The starting design is a 76-residue helical minibinder that rests its first and third helices against ribosome-binding factor A from Sandaracinus amylolyticus. No binding was measured: every structure and outcome here is a prediction.

Target sequence: MRPNETDEVPAAAAFHPDARTKQRCAEYEVALAEALRLEMERDACLDEALLLEVAPHPDVTSVLVVVVAPASRHVLLRDALERARERMQQVIAARVAGAPPELTFAVMPPADVSS

Starting binder: MARRRRRRRLRRRVERIREFYRPFRYPFFSILASGPSAEEALKALKDFIKESPGKLTPEEIRFLENAAEAMVEALR

Structure prediction before any mutation:
Amino acid sequence: MRPNETDEVPAAAAFHPDARTKQRCAEYEVALAEALRLEMERDACLDEALLLEVAPHPDVTSVLVVVVAPASRHVLLRDALERARERMQQVIAARVAGAPPELTFAVMPPADVSS
Amino acid sequence: MARRRRRRRLRRRVERIREFYRPFRYPFFSILASGPSAEEALKALKDFIKESPGKLTPEEIRFLENAAEAMVEALR
């Protein structure tokens, strides 16, 4: 028997973010996709960068933004995203009520699948 | 013109990947939010991937592991 057994309900609730969190992350997702599109016009390093995920961490005031791009572009992409961070937050603020979240960027390669 | 076609192809690929990733999305959120060390979080994510029903290809497993690694590294 593990210590988490008495906390089983909280662990199960942690696997299911509530509807407000899901809604907010979906709104951030739309806004960030647009923000990336706008940044691509400023910086060719973002040309092949695509948004995979907006994850609350720990909640909607601070989100992990997962971006897929070829590995050869990762160093430059990370720098470009950090330079664009505040502009991307402004795009969120224009589209989603309230203060925009803190953004933490995770950059990963596409799958090694040939399709 | 070539840039536009390449971008369209990449977008379709990512959309398929996002649909594939969706069932793992909330378990990943929960494990990351649990608050263990980066090492423990990564191990828990890899264990979760391994315990998934055996319909994942080696490429899909590698993608999920790459995503877990990228997320954990970003939070260090």

Arginines early in the binder's first helix pair with target Asp47 and Glu48. Further along, binder Tyr21, Tyr26 and Phe29 lie against target residues including Pro17, Glu53 and Pro56, while the third helix covers target Leu64, Val66 and Met108. Each candidate carries binder mutations and is compared with the parent sequence, the best design so far.

Q: Binder Leu10 only grazes target Glu48 and Leu50, and Ala33 grazes target His57. What do p.Leu10Tyr and p.Ala33Ser do together?

A: The modelled interaction gets stronger, and both mutations enter the parent sequence. Tyr10 packs against target Glu48 and Leu50 and hydrogen-bonds to the backbone at Glu48 and Val68, while Ser33 stays marginal. The tyrosine's reach may help, but neither mutation is tested alone.

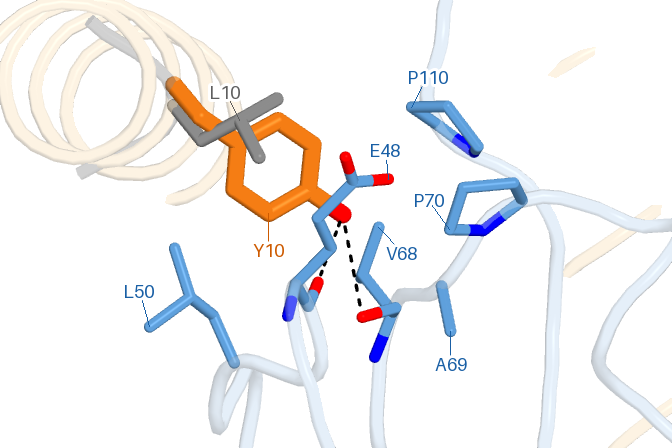
p.Leu10Tyr near target Glu48, Leu50 and Val68, with the old side chain gray, the new one orange and the target blue. The close-ups each come from a single predicted structure, whose polar contacts are dashed; the text goes by what most predictions agree on, which may be fewer bonds.

Q: Binder Arg13 lies against target Pro110 and forms a salt bridge with Asp112. What follows from p.Arg13Ser?

A: Predicted binding hardly moves, and Arg13 stays. Serine just brushes target Ala111, so the salt bridge seems dispensable.

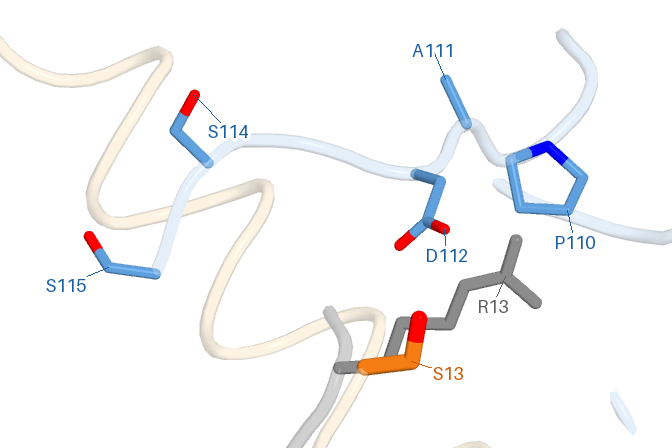
p.Arg13Ser beside target Pro110, Ala111 and Asp112.

Q: What if p.Tyr10Arg replaces the ring that meets target Glu48, Leu50 and Val68?

A: The candidate is about as likely to bind, by the model, and Tyr10 remains. Arginine touches target Glu48 and pairs with Asp47, perhaps compensating for the lost hydrogen bonds.

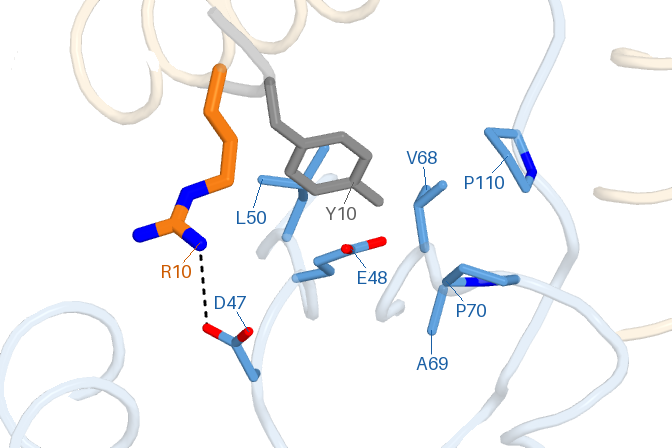
p.Tyr10Arg near target Asp47, Glu48 and Leu50.

Q: Binder Phe29 sits against target Glu53, Ala55 and Pro56. How does p.Phe29Trp fare?

A: It is predicted to stabilize the complex and joins the parent sequence. Tryptophan keeps those partners, adds target Pro17, Lys22 and Cys25, and hydrogen-bonds to Glu53. Its larger ring system probably fills the site better while offering an NH that phenylalanine lacks.

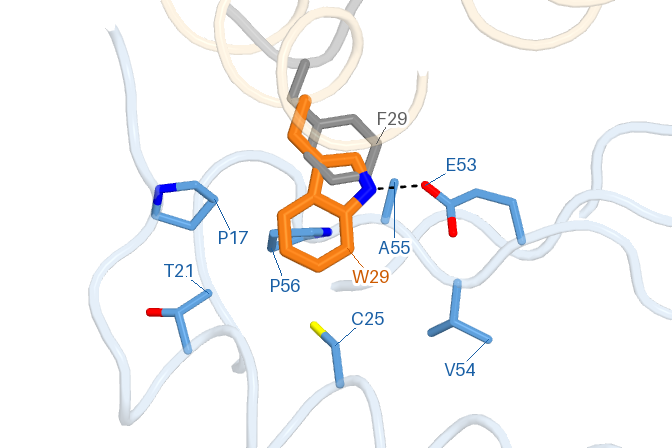
p.Phe29Trp among target Pro17, Cys25, Glu53, Ala55 and Pro56.

Q: Binder Arg7 forms a salt bridge with target Asp47. What is the effect of p.Arg7Ser?

A: The modelled interaction holds level, and the parent sequence stands. Serine makes no lasting target contact, suggesting that this charge pair contributes little.

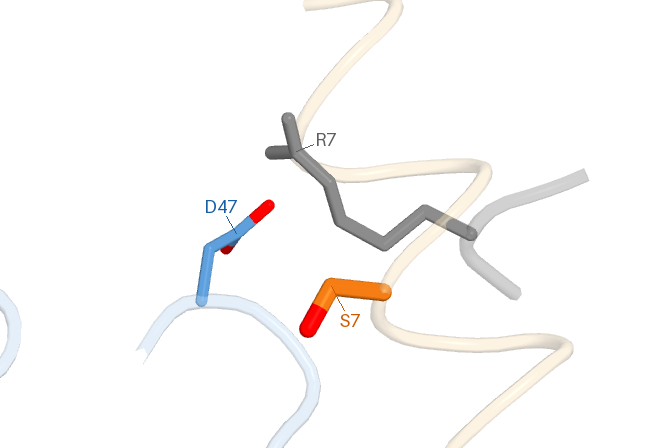
p.Arg7Ser with target Asp47.

Q: Binder Trp29 spans target residues from Pro17 to Glu53 and Pro56, and Ser30 touches target Phe15. What about p.Trp29Tyr with p.Ser30Phe?

A: The modelled interaction gets weaker, so both are dropped. Tyr29 retains only target Pro17 and Pro56, and Phe30 still meets Phe15. Losing the indole's coverage and hydrogen bond is a plausible cause, though Phe30 may share responsibility.

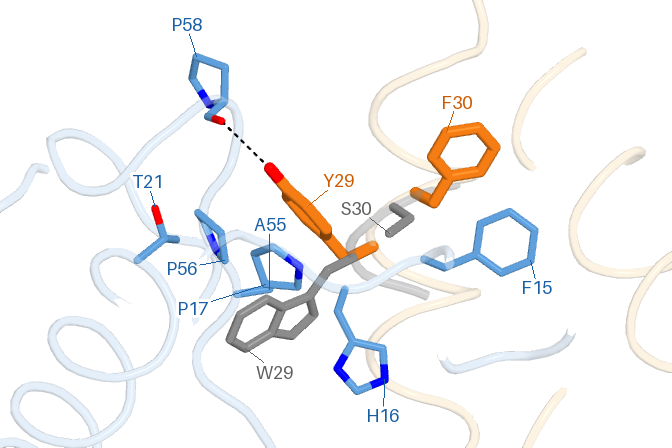
p.Trp29Tyr and p.Ser30Phe near target Phe15, Pro17 and Pro56.

Q: Binder Phe48 contacts target Pro10, and Leu75 contacts target His57 and Leu64. What comes of p.Phe48Met plus p.Leu75His?

A: This candidate is much less likely to bind, by the model, and is set aside. Met48 has no consistent target partner, His75 loses target Leu64, and binder Leu32 loses its backbone hydrogen bond to target His57. Reduced nonpolar packing at either mutated site could be responsible.

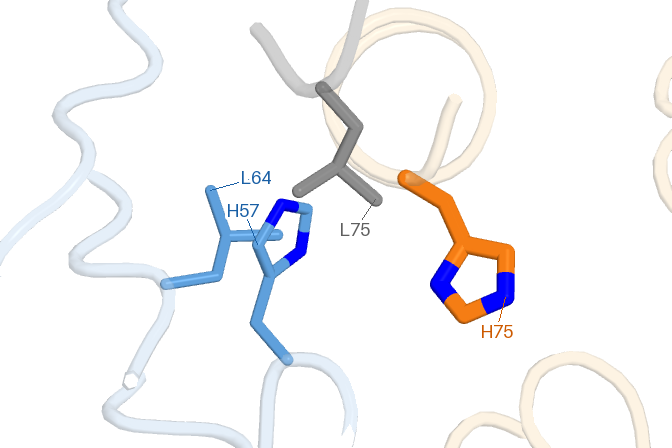
p.Leu75His with target His57 and Leu64.

Q: Binder Arg11 rests against target Leu50. What does p.Arg11Phe do?

A: Predicted stability is essentially unchanged, and the mutation is not kept. The ring finds no regular partner on the target, so the arginine's contact appears unnecessary.

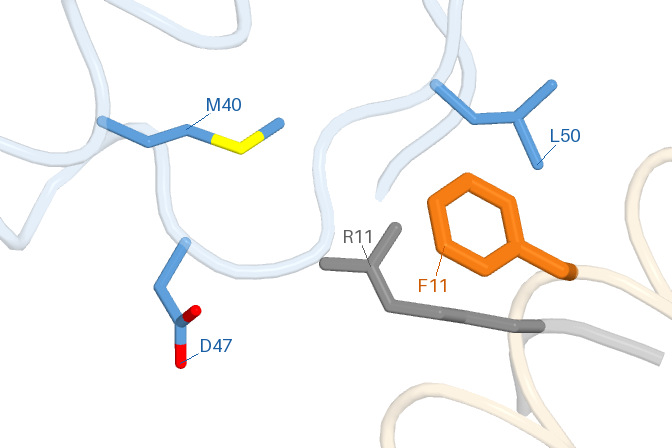
p.Arg11Phe near target Met40, Asp47 and Leu50.

Q: Binder Pro23 makes no sustained target contact, and the backbone of Leu32 hydrogen-bonds to target His57. How do p.Pro23Lys and p.Leu32Phe fare?

A: They are predicted to destabilize the complex severely, and neither is retained. Lys23 remains clear of the target and Phe32 keeps the backbone bond, but binder Arg25 loses its salt bridge to target Glu29, and Trp29 its packing against target Glu53. Removing the proline or adding bulk may reshape this stretch; the pair cannot tell us which.

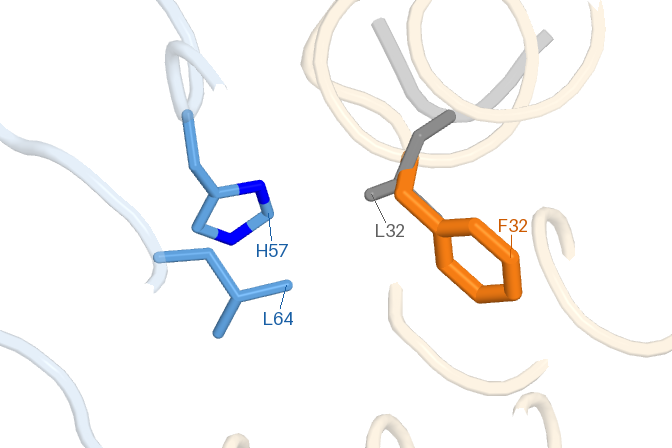
p.Leu32Phe beside target His57 and Leu64.

Q: Where binder Arg7 pairs with target Asp47, what happens with p.Arg7Lys?

A: The model sees little difference, so Arg7 stays. Lysine preserves the salt bridge, but serine did comparably without one, so the position looks tolerant.

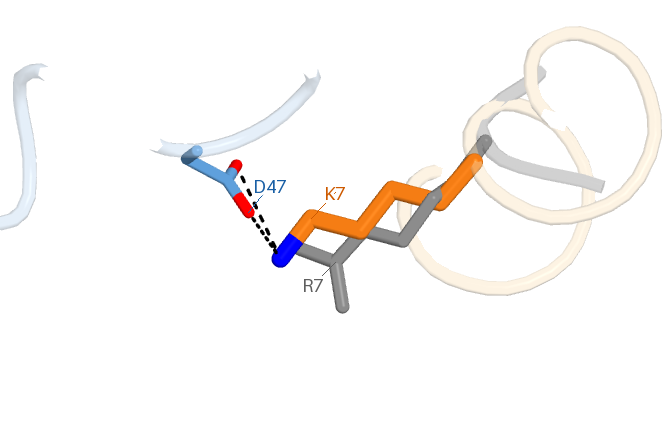
p.Arg7Lys with target Asp47.

Q: Binder Glu51 has no persistent target contact, and Ala67 lies against target Met108. What results from p.Glu51Asp with p.Ala67Trp?

A: The modelled interaction gets far weaker, and both are discarded. Asp51 skims target Glu8. Trp67 reaches target Leu52, Glu53, Val66 and Met108, yet binder Leu75 loses target Leu64. The large ring may wedge the third helix away, although the aspartate's part is unresolved.

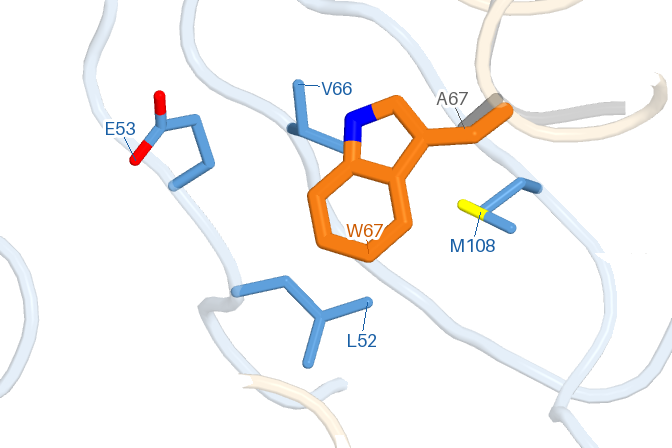
p.Ala67Trp among target Leu52, Glu53, Val66 and Met108.

Q: Binder Leu75 packs against target His57 and Leu64. What does p.Leu75His do alone?

A: By the model, binding becomes much less likely, and Leu75 is retained. Histidine touches and hydrogen-bonds to target His57 but loses Leu64, and the binder shifts its pose. This mutation alone suffices for a large loss, probably because a polar ring suits the nonpolar patch poorly.

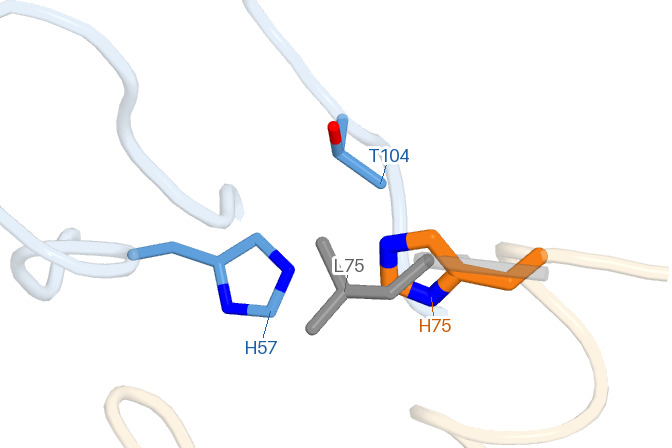
p.Leu75His near target His57 and Thr104, with the old binder laid onto the new pose.

Q: Binder Glu60 touches target Val113 and hydrogen-bonds to the backbone of Ser114. What follows the charge reversal p.Glu60Arg?

A: The modelled interaction is about as strong, and Glu60 stays. Arginine still touches target Val113 and bonds to that residue's backbone instead. Charge seems unimportant against this terminal loop.

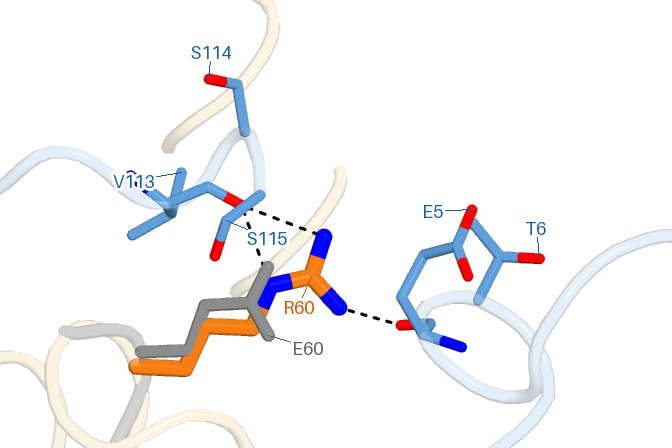
p.Glu60Arg beside target Val113 and Ser114.

Q: Binder Glu60 meets target Val113 and Ser114, while Ala74 meets target Ala106. What about p.Glu60Lys with p.Ala74Val?

A: Together they are predicted to be neutral, leaving the parent sequence as it is. Lys60 keeps target Val113 without the hydrogen bond, and Val74 adds target Leu64 and Thr104. Either both are tolerated or their effects cancel.

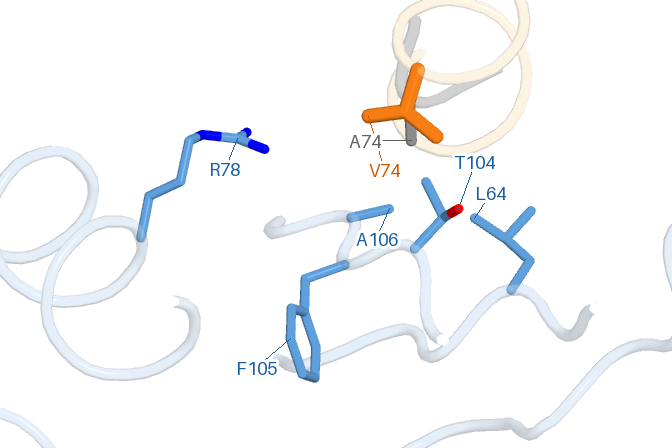
p.Ala74Val near target Leu64, Thr104 and Ala106.

Q: Binder Leu32 bonds to target His57 through its backbone. How does p.Leu32Asp turn out?

A: It is predicted to destabilize the complex and is not adopted. Aspartate both contacts and hydrogen-bonds to target His57, so the contacts do not explain the loss. Leucine may support the local fold, or a charge may be costly here.

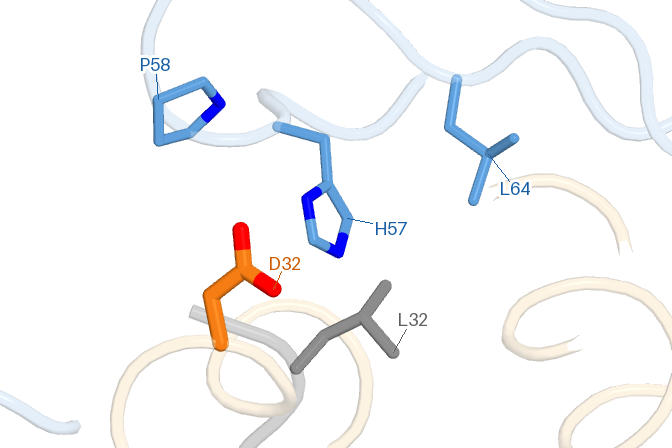
p.Leu32Asp beside target His57, Pro58 and Leu64.

Q: With binder Arg11 lying against target Leu50, what is the effect of p.Arg11Met?

A: The candidate is more likely to bind, by the model, and becomes the parent sequence. Met11 has no stable target contact, but binder Ile17 now packs against target Leu50 and Leu52, and Tyr10 moves a backbone-directed hydrogen bond from target Glu48 to Ala49. The benefit seems indirect, perhaps a reseating of the helix. Removing the charge cannot fully explain it, since phenylalanine brought no gain.

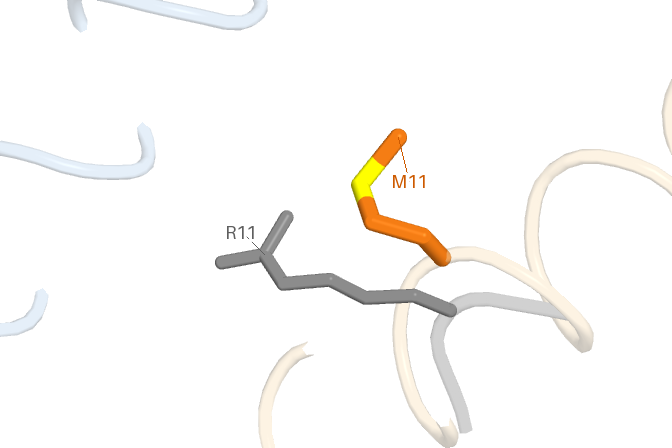
p.Arg11Met, with the old binder laid onto the new pose and no target residue close enough to draw.

The best design overall carries p.Leu10Tyr, p.Arg11Met, p.Phe29Trp and p.Ala33Ser. Its modelled interaction is far stronger than the starting design's, and its interface is predicted with confidence.

Final binder: MARRRRRRRYMRRVERIREFYRPFRYPFWSILSSGPSAEEALKALKDFIKESPGKLTPEEIRFLENAAEAMVEALR

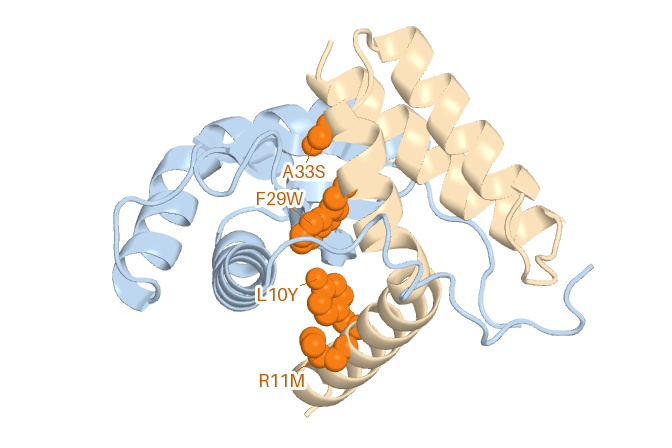
The whole final complex, with the target pale blue, the binder pale orange and side chains that differ from the start as orange spheres.

For this target, the predictions favor nonpolar coverage of its strands, supported by a few hydrogen bonds. Binder Tyr10, Val14 and Ile17 gather around target Leu50, and Phe63 and Met71 cover target Leu52, Leu64, Val66 and Met108. The clearest preferences are tryptophan at binder position 29, bridging target Pro17, Glu53 and Pro56, and leucine at 75, against target His57 and Leu64. The model also favors leucine at 32 and methionine at 11, while 10 accepts tyrosine or arginine. Charges at binder positions 7, 13 and 60 appear to matter little.

The predictions argue against histidine at binder position 75 and aspartate at 32, even though both form hydrogen bonds. On the less certain evidence of paired mutations, they also favor keeping binder Pro23 and avoiding bulky rings at 30, 32 and 67.